# Substitutions in an antibody Fv against an acyl carrier protein

The antibody Fv covered a largely helical surface of the acyl carrier protein from a Gammaproteobacteria bacterium, where hydrophobic side chains lay among charged ones and an acidic stretch ran into a loop. All structures and binding changes described here came from computational modelling, and none was measured.

Target sequence: MTDSQQIEQRIKRIIADKTKLDEADLHAGLNLEESGLDSFARIELILVIEEEFDIELSDSESANVATIADIVTLIAAKVGT

Starting Fv: VH: QVQLVQSGAEVKKPGSSVKVSCKASGGTFTSLSVSWVRQAPGQGLEWMGWIRQALDQTNYAQKFQGRVIITADESSNTAYMELNSLKSEDTAVYYCAKVVSSLILLGGILRKQINVIWGQGTMVTVSS VL: DIVLTQTPLSLPVSLGDQASISCRSSQSLDTSDGDSYLHWYLQKPGQSPKLLIYKASNRVSGVPDRFSGSGSGTDFTLKISRVEAEDLGVYFCSQRYPGKPETFGAGTKLELK

Numbering is sequential along each chain and follows no antibody scheme. Binder residues are marked VH or VL.

## VH L55Y

VH Leu55, in CDR-H2, rested against target Ile7, Phe53 and Val79. Introducing L55Y gave no real shift in predicted binding, and the starting design remained the parent. Tyrosine kept target Phe53 and Val79 but lost Ile7, while VH Arg52 exchanged its contacts for a salt bridge with target Asp54. The gains and losses may have cancelled.

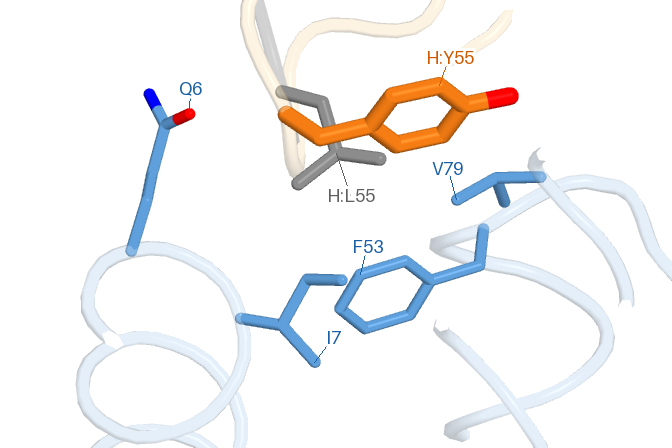
VH L55Y is shown with the old side chain in gray, the new one in orange, and target Gln6, Ile7, Phe53 and Val79 in blue. Each close-up shows one of several predicted models, with close polar atoms joined by dashes; a bond that most other predictions lack is treated as absent in the text.

## VH T28E

VH Thr28, in CDR-H1, hydrogen-bonded through its backbone to target Lys18. After T28E, the mutant showed about the same predicted affinity as the parent and was set aside. Glutamate kept that bond and added a salt bridge to the same lysine, perhaps offset by loss of the bridge between framework VH Glu74 and target Arg10.

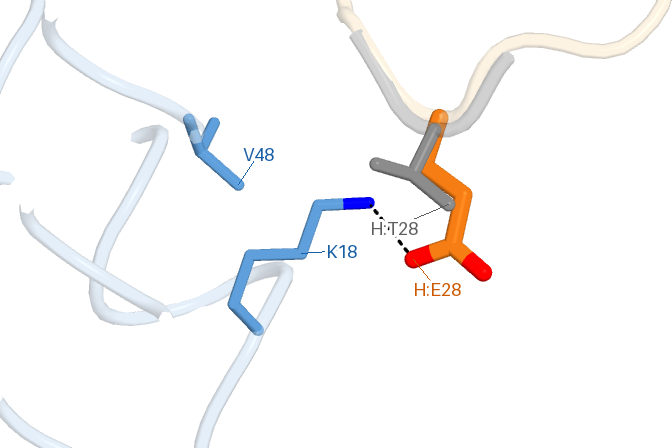
VH T28E is shown with target Lys18 and Val48.

## VH S33A, S35V and Q113E

VH Ser33, in CDR-H1, hydrogen-bonded to the backbone of target Glu52, whereas VH Ser35 (CDR-H1) and VH Gln113 (CDR-H3) had no lasting contact. When all three substitutions were made, predicted recognition improved, and this mutant became the parent.

VH Ala33 only grazed target Glu51, Glu52 and Asp54, VH Val35 just reached that aspartate, and VH Glu113 remained unengaged. VL Lys55 no longer packed against target Glu56. These contacts did not explain the gain, and no single substitution could be credited.

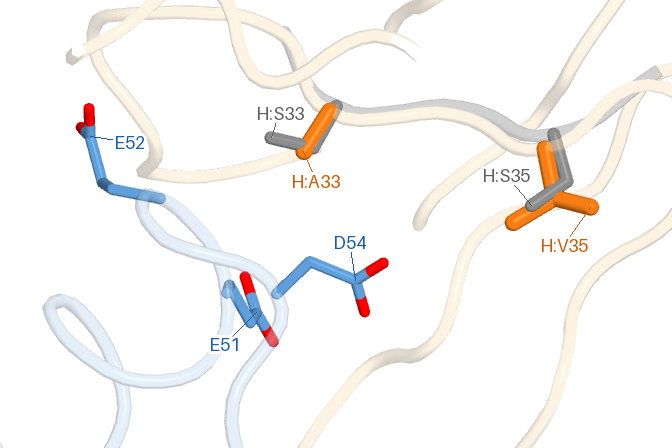
VH S33A and S35V are shown with target Glu51, Glu52 and Asp54.

## VH S102G

VH Ser102, in CDR-H3, brushed target Leu47. Introducing S102G left computed binding essentially unchanged, so the parent stayed. Glycine made the same faint contact, suggesting that the serine side chain contributed little.

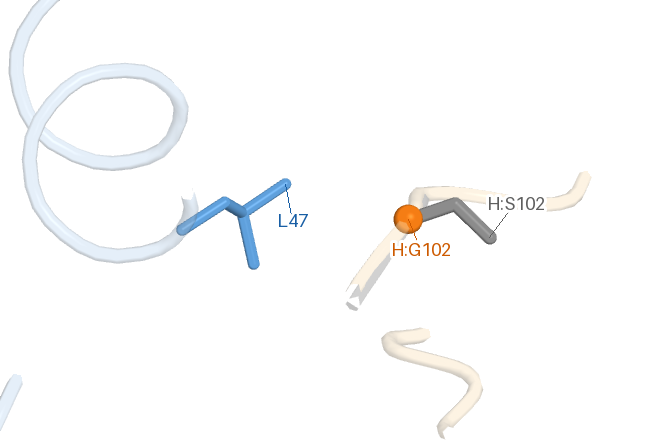
VH S102G is shown with target Leu47.

## VH V100R

VH Val100, in CDR-H3, lay against target Glu51. After V100R, the mutant showed a large loss in predicted affinity and was dropped. It could not be placed reliably on the target. Although arginine would complement the nearby acids in charge, its long side chain may not have fitted the space valine occupied.

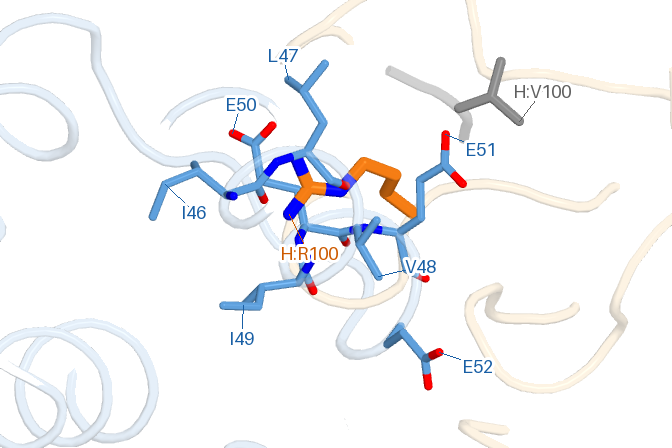
VH V100R is laid onto the parent's pose beside target residues Ile46 through Glu52.

## VH L55P

In this parent, VH Leu55 touched target Gln6, Ile7, Phe53 and Val79, and its backbone hydrogen-bonded to the glutamine. With L55P, modelled recognition deteriorated sharply, and leucine was retained. Proline touched target Asp3, Ile7 and Val79 but lost Gln6 and Phe53. Since tyrosine had been tolerated, the likely problem was proline's constrained backbone and missing amide hydrogen, together with the lost aromatic contact.

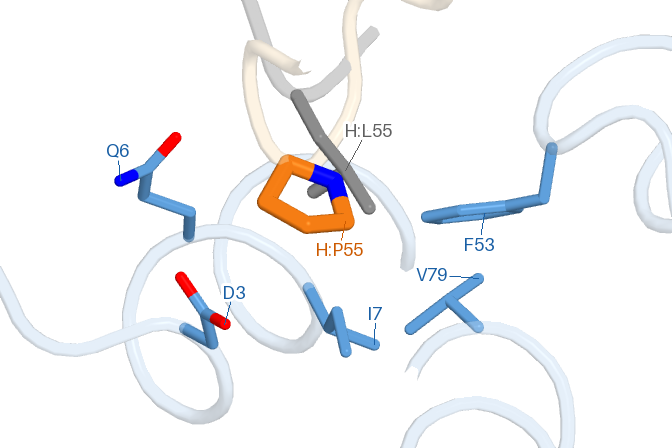
VH L55P is shown with target Asp3, Gln6, Ile7, Phe53 and Val79.

## VH T28E, revisited

VH Thr28 still made its backbone hydrogen bond to target Lys18. Introducing T28E into the current parent again produced no appreciable shift in predicted binding, and it was not kept. The salt bridge to the lysine formed with nothing lost elsewhere this time. The pair therefore seemed worth little in itself, possibly because it barely repaid the cost of desolvating the charges.

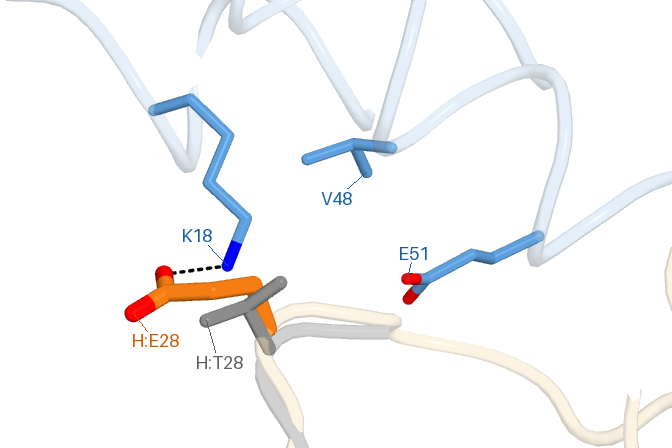
VH T28E is shown with target Lys18, Val48 and Glu51.

## VH S101L

VH Ser101, in CDR-H3, touched target Leu47 and hydrogen-bonded to Glu50 and, through its own backbone, to Glu51. After S101L, the mutant showed a gain in predicted affinity and became the parent.

Leucine gave up those hydrogen bonds and packed against all three residues. VH Arg52 gained a hydrogen bond to the backbone of target Asp54, and VL Tyr37 bonded to target Glu56, although VH Arg52 and VH Lys98 lost other contacts. Covering target Leu47 and the glutamates' aliphatic stems probably outweighed the serine's polar interactions.

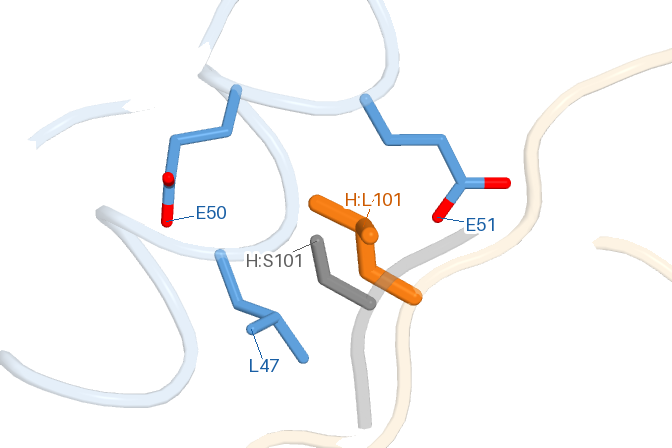
VH S101L is shown with target Leu47, Glu50 and Glu51.

## VH L106E

VH Leu106, in CDR-H3, had no persistent contact with the target. When L106E was made, predicted recognition continued about unaltered, and the parent stood. Glutamate also stayed out of contact, which probably explained why so different a side chain was tolerated.

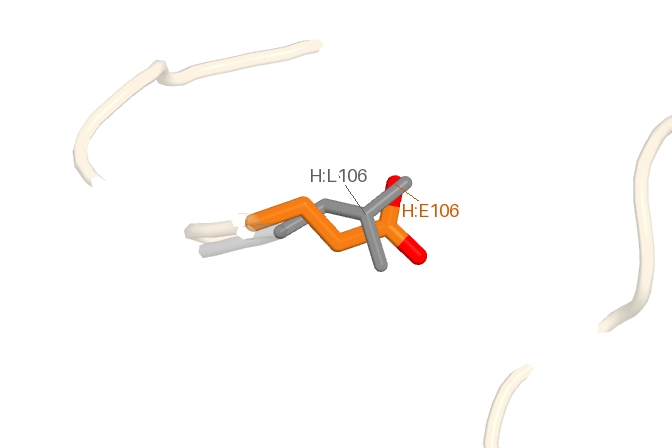
VH L106E is shown with no target residue close enough to draw.

## VH S31R, A33G and L55I

VH Ser31, in CDR-H1, hydrogen-bonded to target Glu52 through both side chain and backbone. VH Ala33 skimmed the acidic stretch, and VH Leu55 held its contacts around target Phe53. Introducing S31R, A33G and L55I brought a decline in computed binding, so none was kept.

VH Arg31 lost the hydrogen bonds and approached the like charge of target Arg10. VH Gly33 only brushed target Asp54, while VH Ile55 touched target Thr2, Phe53 and Val79. Repulsion and lost bonding at VH position 31 were plausible causes, but the substitutions were not separated.

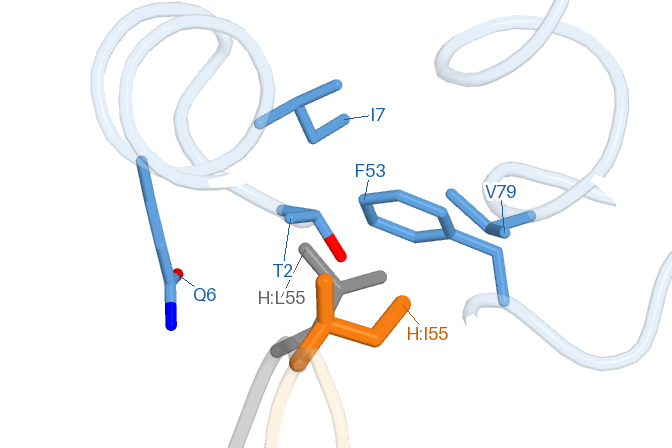
VH L55I is shown with target Thr2, Gln6, Ile7, Phe53 and Val79.

## VH A54W

VH Ala54, in CDR-H2, sat against target Arg10 and Phe53. After A54W, predicted affinity fell below the parent's, and alanine stayed. Tryptophan kept only the arginine contact, and hydrogen bonds from VH Ser31 to target Glu52 and from VH Arg52 to the backbone of target Phe53 disappeared. The bulky ring probably displaced its neighbours, at a cost that a new salt bridge from VH Arg52 to target Asp54 did not cover.

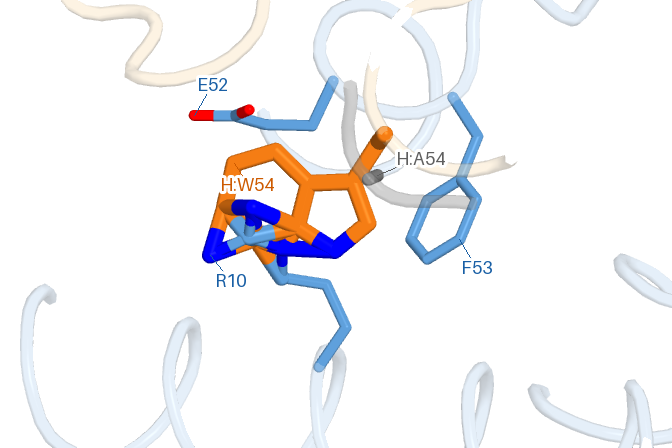
VH A54W is shown with target Arg10, Glu52 and Phe53.

## VH K112F with VL K55H and G99T

VH Lys112, in CDR-H3, lay against target Leu47, formed a salt bridge with Glu50 and hydrogen-bonded to the backbone of Leu57. VL Lys55 (CDR-L2) paired with target Glu56, and VL Gly99 (CDR-L3) grazed target Thr81. With all three replaced, predicted recognition deteriorated severely, and the parent was retained.

No dependable binding arrangement emerged. Removing both lysines from their acidic partners was a likely cause, though individual contributions remained unknown.

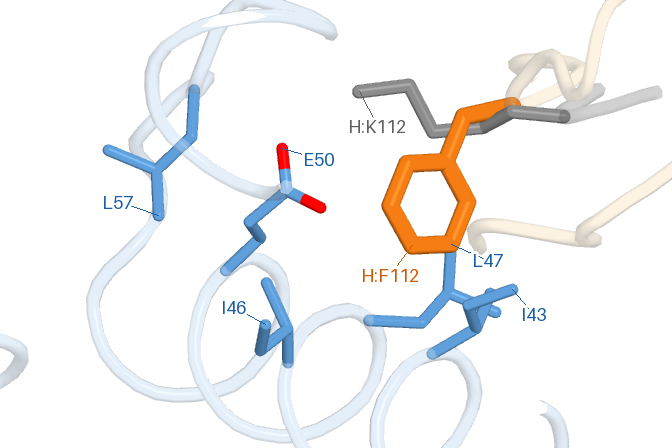
VH K112F is laid onto the parent's pose beside target Ile43, Ile46, Leu47, Glu50 and Leu57.

## VH S31N, A54E and D56T

VH Ser31 bonded to target Glu52, VH Ala54 touched target Arg10 and Phe53, and VH Asp56 (CDR-H2) hydrogen-bonded to target Gln6. Introducing S31N, A54E and D56T gave a steep decline in modelled binding, and the mutant was discarded.

VH Asn31 touched target Glu52 and bonded to its backbone, VH Glu54 touched only target Arg10, and VH Thr56 lost contact. VH Phe29 and Thr30 shed contacts too. Like tryptophan, glutamate at VH position 54 lost target Phe53, hinting at a need for a small residue, although any of the substitutions could have contributed.

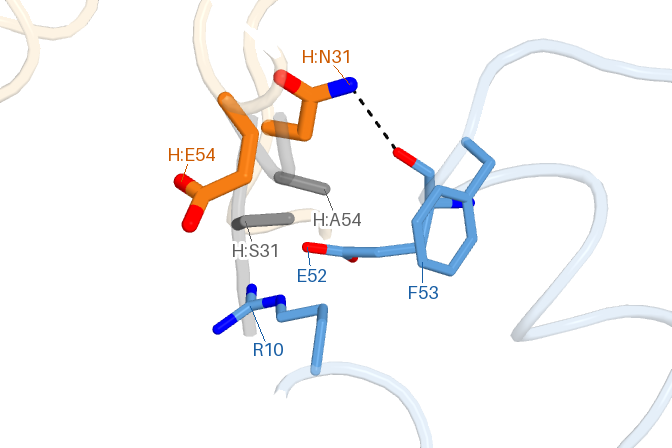
VH A54E and S31N are shown with target Arg10, Glu52 and Phe53.

## VH L110I

VH Leu110, in CDR-H3, leaned on target Phe40. After L110I, the mutant was roughly at parity with the parent in predicted affinity and was not adopted. Isoleucine preserved the contact, so either aliphatic shape appeared to suit the ring.

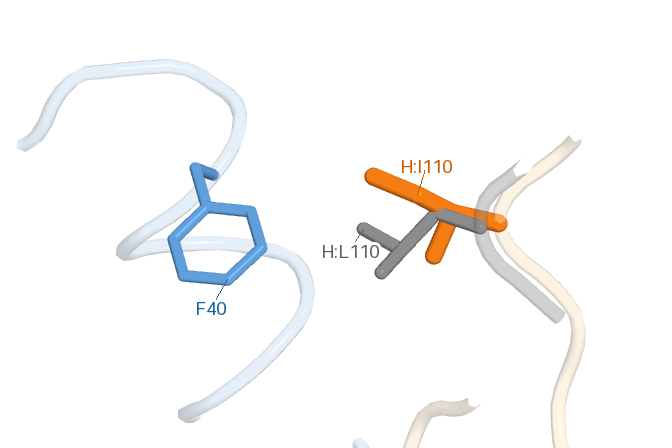
VH L110I is shown with target Phe40.

## VL P101T

VL Pro101, in CDR-L3, made no stable target contact. When P101T was made, predicted recognition improved, and the substitution was carried forward. Threonine made no stable contact either, but VL Pro98 now met target Ile55, and VH Thr30 gained packing on target Ile14 and a backbone hydrogen bond to Arg10. The effect was presumably indirect, perhaps through a less constrained loop.

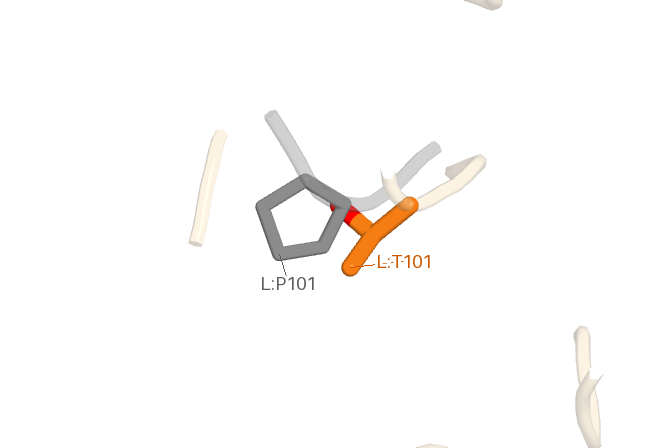
VL P101T is shown with no target residue near enough to draw.

## The resulting Fv

The best design combined VH S33A, S35V, S101L and Q113E with VL P101T. It was predicted to bind far better than the starting Fv, and its interface was modelled with confidence.

Final Fv: VH: QVQLVQSGAEVKKPGSSVKVSCKASGGTFTSLAVVWVRQAPGQGLEWMGWIRQALDQTNYAQKFQGRVIITADESSNTAYMELNSLKSEDTAVYYCAKVVLSLILLGGILRKEINVIWGQGTMVTVSS VL: DIVLTQTPLSLPVSLGDQASISCRSSQSLDTSDGDSYLHWYLQKPGQSPKLLIYKASNRVSGVPDRFSGSGSGTDFTLKISRVEAEDLGVYFCSQRYPGKTETFGAGTKLELK

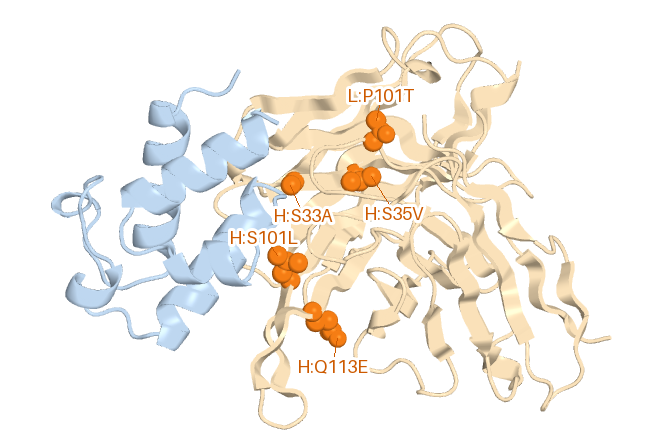
The final complex is shown with the target in pale blue, the binder in pale orange and the substituted side chains as orange spheres.

## What this target wanted from a binder

The predictions favored aliphatic CDR-H3 side chains along the target helix from Phe40 to Glu51, supplied by VH Leu101, VH Leu103 and leucine or isoleucine at VH position 110. Beside target Phe53, they favored a small VH Ala54 and a hydrophobic VH Leu55, where tyrosine was also tolerated.

The preferred design met target Glu52 with the short hydroxyl side chains of VH Thr30 and Ser31. It paired positive VH Lys112, VL Arg96 and VL Lys55 with target Glu50, Asp54 and Glu56, respectively.

The predictions argued against VH V100R, L55P and A54W and, less separably, against combinations that replaced VH Ser31 or the salt-bridging lysines. An added salt bridge to target Lys18 brought no computed benefit, whereas some substitutions with little or no direct contact did.